Researcher: This site mixes exposed hydrophobic side chains with acidic groups and loop backbone. How does a binder cover the greasy parts without leaving polar groups short of partners? The target is a WGR domain-containing protein from a Poribacteria bacterium, possibly just one domain of it, and the binder is a nanobody.

Target sequence: MYTYEEIEFRIPVREGFYNYRQKVSPAYLVIDIDIPWASIVVHRKPGKPDDRWYVSEFSTGGSINIPKSTSRDEAVQHAVAKIRQLGREGYQKGLL

Starting nanobody: EVQLVESGGGLVQAGGSLRLSCVASGITDPLDDVAWYRQPPGNERDWVATIVLKYPKYADSVKGRFTVSRDNAKNTLYLQMNSLEPEDTATYYCWDDKRRIWGQGTLVTVSS

Here is the predicted structure of the unmutated complex.
Amino acid sequence: MYTYEEIEFRIPVREGFYNYRQKVSPAYLVIDIDIPWASIVVHRKPGKPDDRWYVSEFSTGGSINIPKSTSRDEAVQHAVAKIRQLGREGYQKGLL
Amino acid sequence: EVQLVESGGGLVQAGGSLRLSCVASGITDPLDDVAWYRQPPGNERDWVATIVLKYPKYADSVKGRFTVSRDNAKNTLYLQMNSLEPEDTATYYCWDDKRRIWGQGTLVTVSS
């Protein structure tokens, strides 16, 4: 359904008083979402894996809150729906 | 302080070409998710083109005529505009999505 490219990707993580960026793997840039002003990455959680896919903004690593998803396509569909609900201004303001 | 400065705008006849540049200063990370927007006189700012890593995307109204590109060694985003139409008249802005900042704009006027 979607086209994916595996990339190196890091997300912001807060651990106690420390903020840093942690690599998540595998991570895929989603090439062909039909939202021209948004760019998203579907990836596993940092650290110990679970059976879920997560979606983050490419530019910031900020998480997009979606229902539990066990396939990449499902996770991306949920994220796209949420981004459409927000609209461009909401997305650019980081109201995810 | 990070700043984006557009240049290359001007007056051009319909059918002509222009190349816009957007130079980023004060950055420590690459320009990996950057875009061009434009604001026609009296109108809202509209999306034109985005480049994420090596993947460009274009608004339908500019596909085949405009090409976005990036040179990370120079921290510069480009927009090559060919076959310009009067409807392309606007102030063109670059946008850095990671840092959520706009450039100051460069005016493009396309006369018939």

Modeller: All the structures and outcomes here are computed, and none is measured. Numbering runs sequentially along each chain, without an antibody scheme. At the start, the binder's CDR1 and CDR2 gather around the target's Phe58, with CDR2 also reaching Glu5, Leu29 and Ile31. CDR3 meets the target's Ser59 and the helix bearing Gln92, which the framework also touches.

Researcher: Does V52L/L53S make the starting design a better binder?

Modeller: No, a far worse one, by prediction. The binder's Val52 and Leu53 both lie against the target's Phe58, and Val52 also touches Leu29. The variant has no reliable pose. Crowding at 52 or lost hydrophobic cover at 53 could be responsible, and the starting design stays.

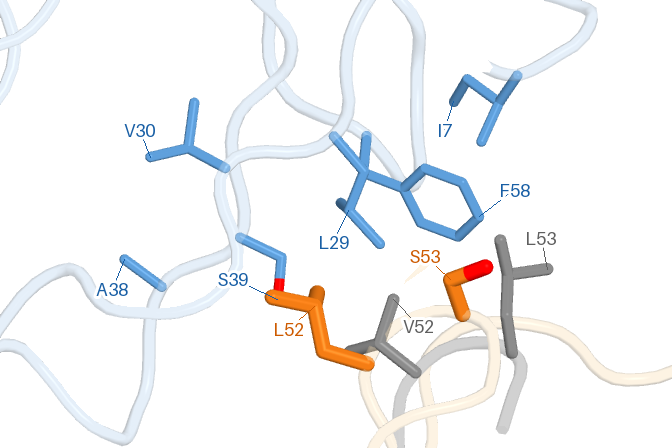
V52L/L53S overlaid on the earlier pose near the target's Leu29 and Phe58, with old side chains gray, new ones orange and target residues blue. Throughout, dashed lines are the polar contacts of just the one model drawn; the description keeps to bonds found in a majority of the models.

Researcher: If I introduce K57R, does binding go down?

Modeller: No, predicted binding goes up sharply. In CDR2, Lys57 only grazes the target. Arg57 rests on the target's Pro36 and hydrogen-bonds to Ser39 and the backbone of Val30, Ile31, Pro36 and Ala38. Its flat guanidinium can donate several hydrogen bonds at once, which probably suits this loop. The binder's Asp33 also gains a bond to Ser39, and its Trp47 reaches the target's Trp37. This becomes the running best.

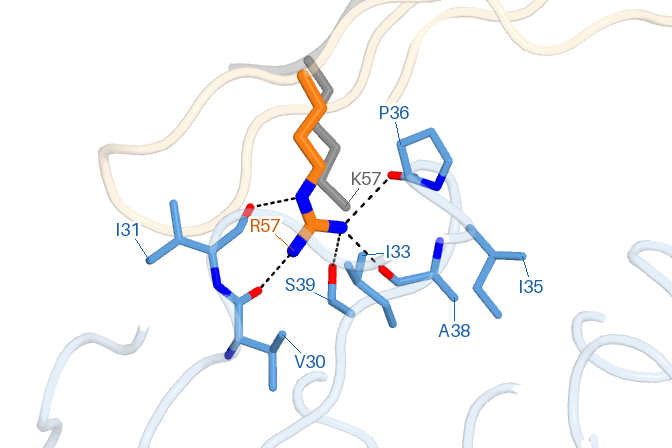
K57R beside the target's Val30, Ile31, Pro36, Ala38 and Ser39.

Researcher: Does Y55H hurt or help?

Modeller: It hurts badly in this prediction. The binder's Tyr55 hydrogen-bonds to the target's Glu5 and covers Leu29 and Ile31. With the smaller histidine, the binder cannot be placed with confidence, so no new contacts explain the drop.

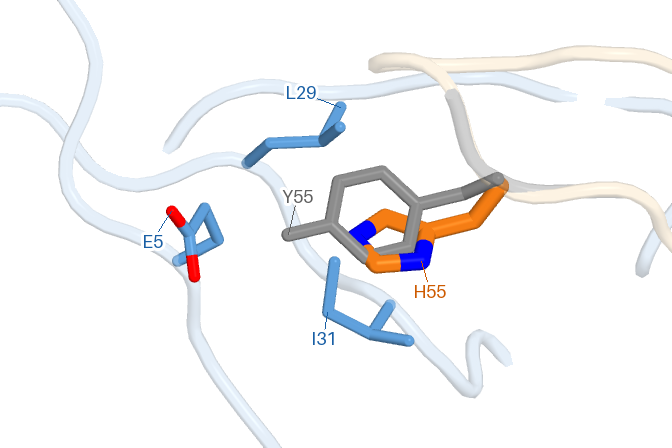
Y55H overlaid on the earlier pose near the target's Glu5, Leu29 and Ile31.

Researcher: Would it bind better or worse after K54R?

Modeller: Far worse, the prediction says. The binder's Lys54 has no consistent target contact to lose, yet the variant finds no trustworthy pose. The contacts don't account for that.

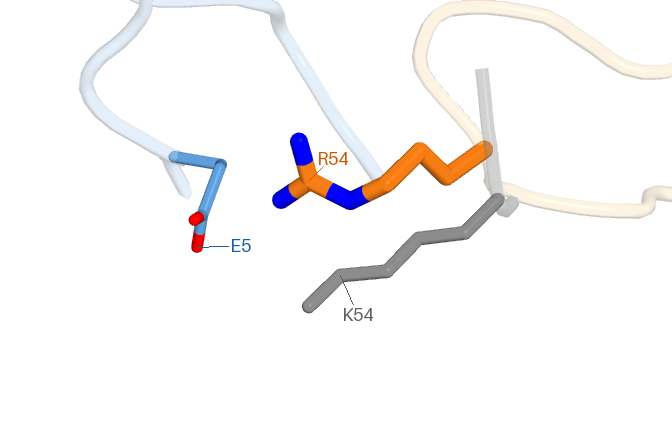
K54R overlaid on the earlier pose near the target's Glu5.

Researcher: Does D33S/Y55S improve it?

Modeller: No, predicted binding is weaker. The binder's Ser55 still hydrogen-bonds to the target's Glu5 but no longer covers Leu29 or Ile31. Ser33, in CDR1, keeps the contact with Phe58 and loses the bond to Ser39, while the binder's Asp97 lets go of Ser59. Either shortened side chain could contribute.

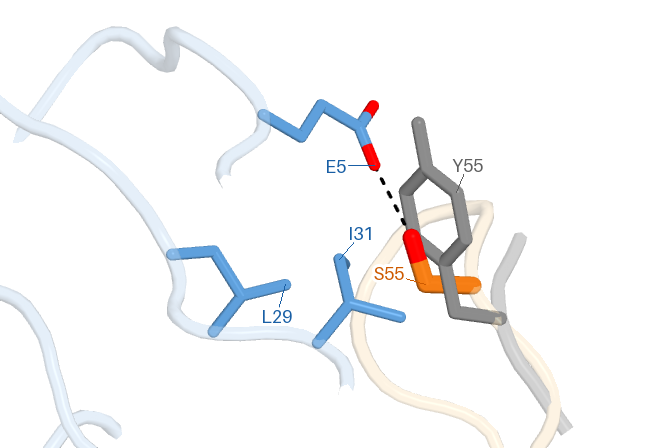
Y55S with the target's Glu5, Leu29 and Ile31.

Researcher: If I introduce D33E/D97Q, does binding drop?

Modeller: No, it is predicted to rise. The binder's longer Glu33 adds hydrogen bonds to the target's Ser59 and Tyr91, though it lies near the like-charged Glu57. In CDR3, replacing Asp97 removes another acid from that neighbourhood, and Gln97 trades a bond to Ser59 for contact with Tyr91 and a bond to its backbone. The binder's Arg100 loses its salt bridge to Glu57 and settles against Lys93. The credit can't be divided, and both mutations enter the running best.

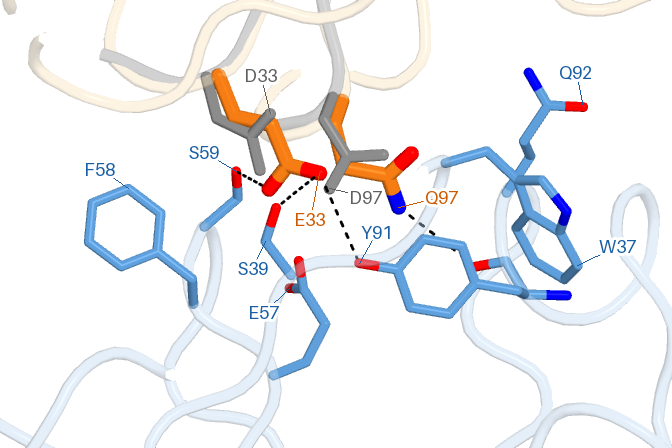
D33E/D97Q among the target's Ser39, Glu57, Phe58, Ser59 and Tyr91.

Researcher: Does E33S/R57W help or hurt?

Modeller: It hurts greatly, as modelled. The binder's Trp57 lies on the target's Ile31 and Pro36 and bonds to the Ile31 backbone, but an indole has just one donor and cannot reproduce arginine's network. Ser33 also gives up the bonds to the target's Ser39, Ser59 and Tyr91, so both positions lose polar contacts.

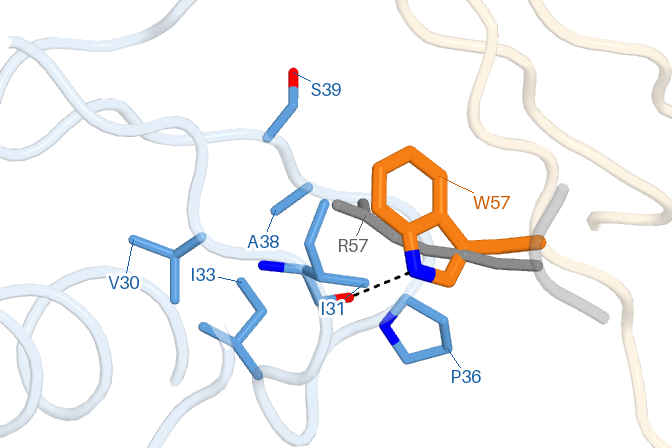
R57W near the target's Val30, Ile31, Pro36, Ala38 and Ser39.

Researcher: On the current running best, is binding better or worse after K54R?

Modeller: Neither, it is predicted to be similar. The binder's Lys54 now brushes the target's Glu5, and Arg54 forms a salt bridge with it. That brings no clear gain, so lysine stays. The same mutation fared very differently in round four, which warns against judging it on one background.

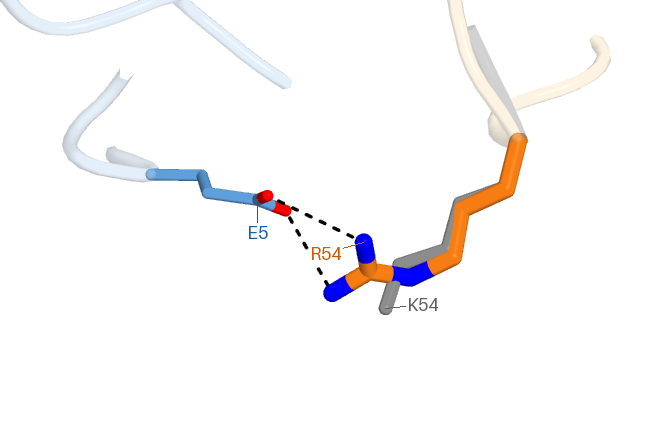
K54R beside the target's Glu5.

Researcher: Does Y55F make a better binder?

Modeller: No, it's no different in the prediction. The binder's Phe55 loses the hydrogen bond to the target's Glu5 but still lies against Glu5, Leu29 and Ile31. The hydroxyl seems dispensable while a ring remains. Tyrosine is kept.

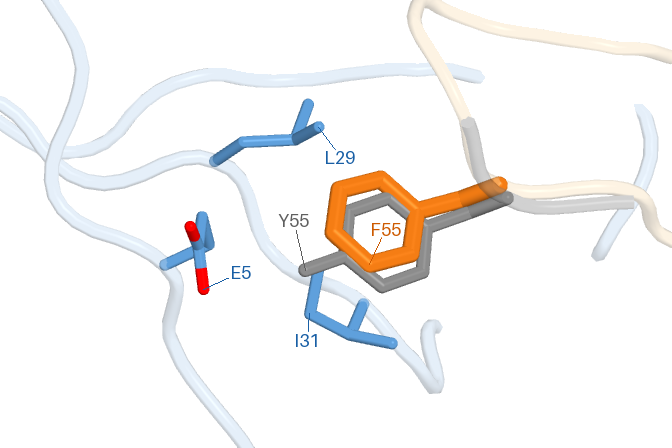
Y55F with the target's Glu5, Leu29 and Ile31.

Researcher: If I introduce R100N, does binding go down?

Modeller: Yes, predicted binding drops steeply. The binder's Arg100, in CDR3, lies along the target's Lys93 and hydrogen-bonds to the backbone of Gln92 and Lys93. Asn100 touches only Leu96. The binder's Gln97 gains a bond to Glu57 but leaves Tyr91, and its Tyr37 loses packing on Gln92. Asparagine is probably too short to hold this end of the helix.

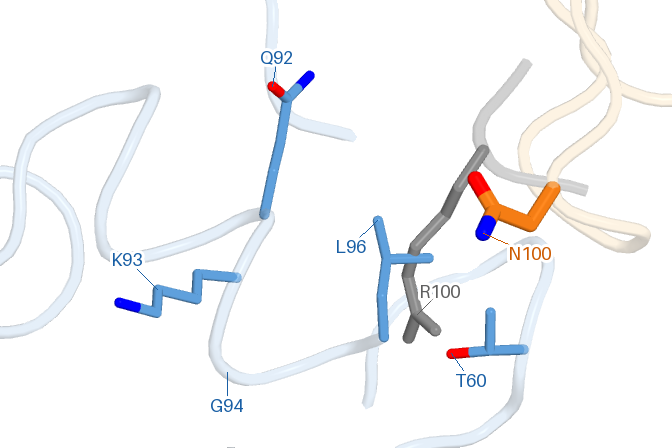
R100N near the target's Gln92, Lys93 and Leu96.

Researcher: Does E33Y/R100Q hurt or help?

Modeller: Neither, by prediction. The binder's Gln100 keeps the contact with the target's Lys93 and the bond to the Gln92 backbone, suggesting that reach may matter more than charge. Tyr33 spreads over the target's Ser39, Phe58, Ser59 and Tyr91, bonding to Tyr91 and the Trp37 and Ser39 backbone. However, the binder's Arg57 loses its bond to Ser39, and Gln97 shifts from Tyr91 to Gln92. Gains and losses may cancel, and neither mutation is kept.

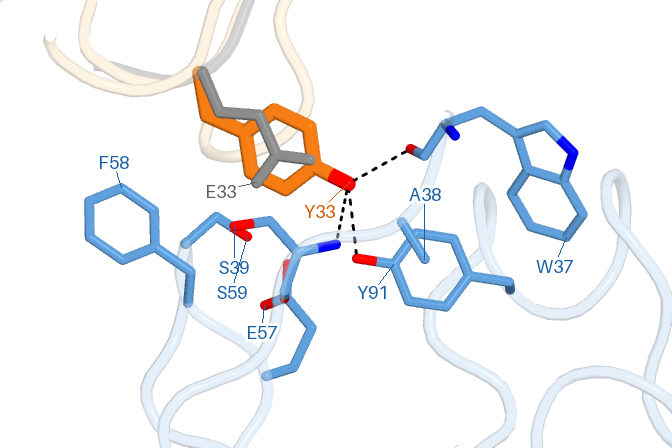
E33Y among the target's Trp37, Ser39, Phe58, Ser59 and Tyr91.

Researcher: Would it bind better or worse after V52M/R100Y?

Modeller: Worse, the model suggests. The binder's Met52 still touches the target's Leu29 and Phe58, and adds Ser39. Tyr100 rests on Thr60, Gln92 and Gly94 without arginine's backbone bonds, and the binder's Gln97 again leaves Tyr91. Those lost bonds are a plausible cause, though methionine may share the blame.

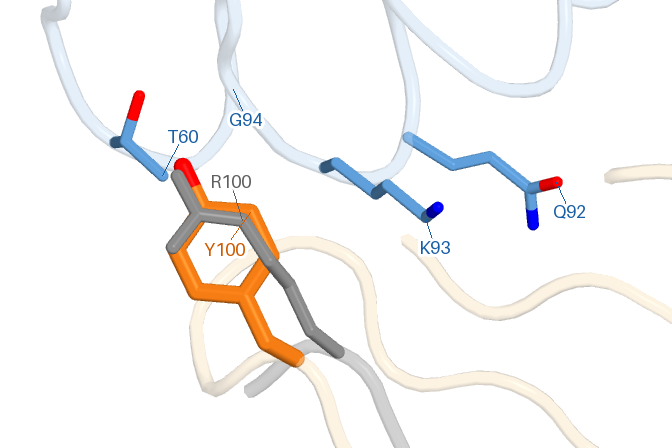
R100Y near the target's Thr60, Gln92, Lys93 and Gly94.

Researcher: Does L53I/K98N make it a better binder?

Modeller: No, a worse one is predicted. The binder's Ile53 still meets the target's Phe58, while Asn98 in CDR3 stays on Ser59 and adds a bond to its backbone. The contacts don't explain the decline. Altered branching or the lost positive charge might matter.

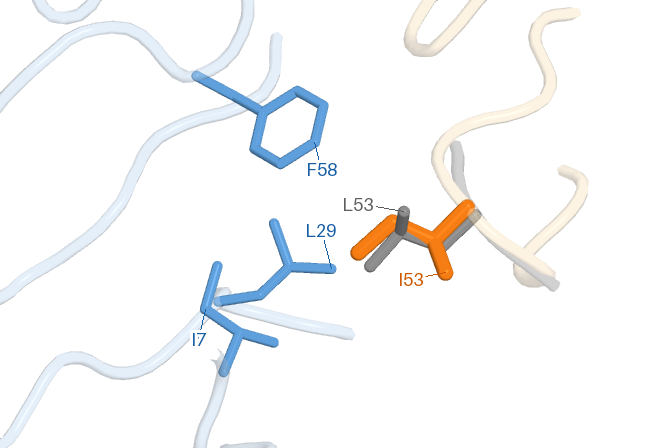
L53I with the target's Ile7, Leu29 and Phe58.

Researcher: If I introduce E33D/T50S, does binding fall?

Modeller: No, predicted binding holds steady. The binder's shorter Asp33 keeps the target's Phe58 and Ser59 but loses the bonds to Ser39 and Tyr91, so those seem inessential. In CDR2, threonine and serine at 50 both only skim the target's Trp37. The running best is unchanged.

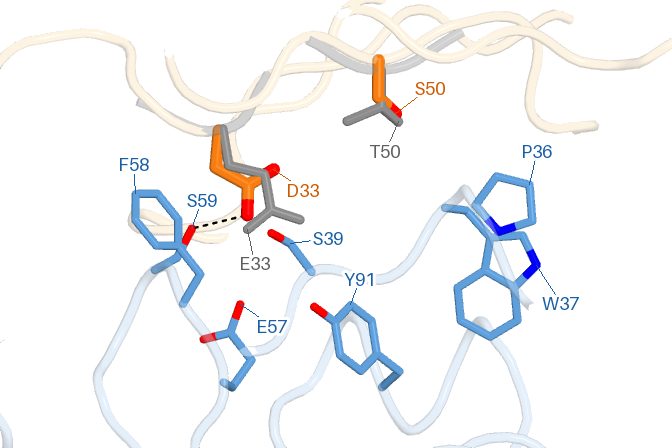
E33D/T50S near the target's Pro36, Trp37, Ser39, Phe58, Ser59 and Tyr91.

Researcher: Does R57H hurt or help?

Modeller: It hurts, according to the prediction. The binder's His57 still touches the target's Pro36 but makes none of arginine's hydrogen bonds, and the binder's Glu33 loses its bond to Ser39. This single mutation supports the idea that the loop needs a long side chain with several donors.

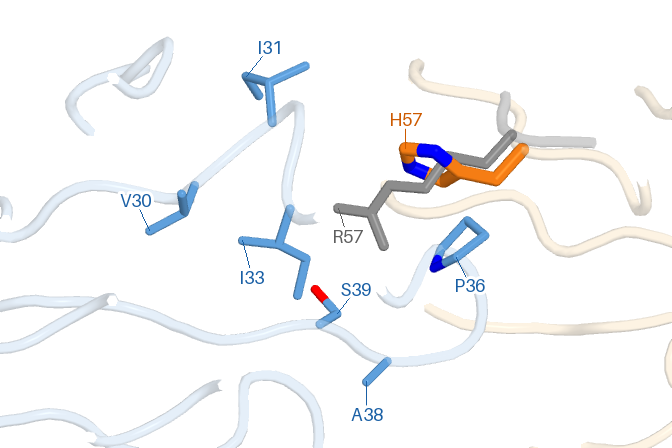
R57H beside the target's Val30, Pro36, Ala38 and Ser39.

Researcher: Would it bind better or worse after E33D/Y55H?

Modeller: Better, as modelled, so both mutations join the running best. The binder's His55 keeps the bond to the target's Glu5 and the contact with Ile31 while leaving Leu29, and neighbouring Lys54 forms a salt bridge with Glu5. Asp33 lies on Phe58 and Ser59 without glutamate's hydrogen bonds. The salt bridge may help, but one at this position brought no gain in round eight. The design now differs from the poorly ranked Y55H variant of round three only by Gln97, so histidine's value appears to depend on context.

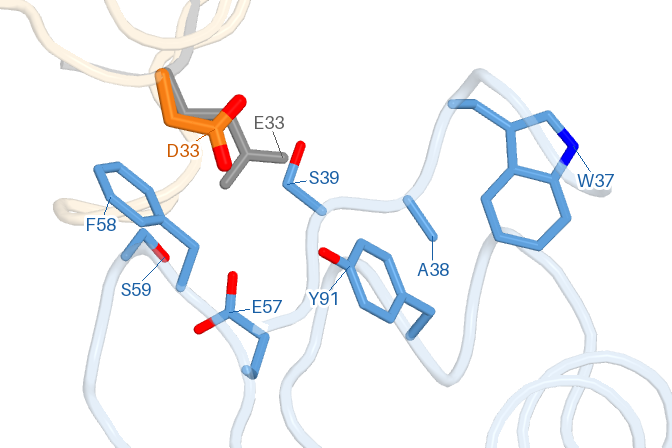
E33D near the target's Ser39, Glu57, Phe58, Ser59 and Tyr91.

Researcher: Does D33Q/R57W make a better binder?

Modeller: No, a far worse one in the prediction. The binder's Gln33 keeps the target's Phe58 and Ser59 and removes a negative charge near Glu57. Trp57, though, touches only Ile31, with arginine's hydrogen bonds all gone, and the binder's Trp47 loses the target's Trp37. Given the R57H result, losing arginine is the likelier cause.

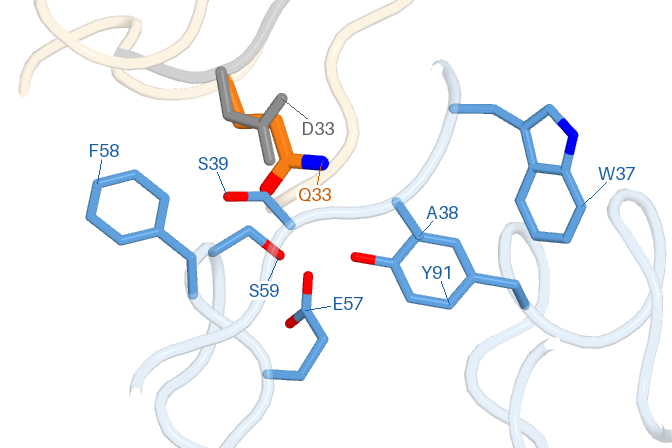
D33Q near the target's Ser39, Glu57, Phe58 and Ser59.

Researcher: Which design comes out best overall?

Modeller: The one from round sixteen, carrying Y55H/K57R/D97Q, with position 33 back at its original aspartate. It has a confidently modelled interface and is predicted to bind far better than the start.

Final nanobody: EVQLVESGGGLVQAGGSLRLSCVASGITDPLDDVAWYRQPPGNERDWVATIVLKHPRYADSVKGRFTVSRDNAKNTLYLQMNSLEPEDTATYYCWDQKRRIWGQGTLVTVSS

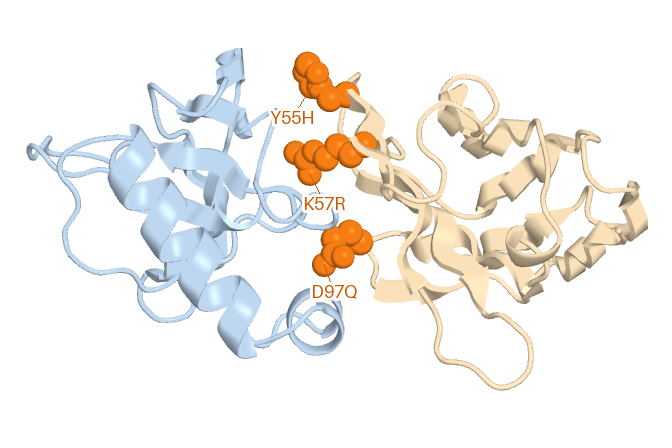
The final complex, with the target pale blue, the binder pale orange and side chains that differ from the start as orange spheres.

Researcher: So what does this target want from a binder?

Modeller: Above all, the predictions favor arginine at binder position 57, bonding to the target's backbone from Val30 to Ala38. At 100 they favor a long hydrogen-bond donor that reaches the backbone near the target's Gln92 and Lys93: arginine, or possibly glutamine. They lean toward neutral glutamine at 97, beside the target's Tyr91 and acidic Glu57, and a ring at 55, against Glu5 and Ile31, with histidine favored only in the Gln97 background.

The binder's Val52 and Leu53 are best left covering the target's Phe58, while position 33 seems more tolerant. The framework's Tyr37, Arg45 and Trp47 supply further contacts, though no round varies them. The predictions disfavor rings at 57 and asparagine at 100, and designs with tyrosine at 100 or serine at 53 or 55 also rank lower, albeit alongside other mutations.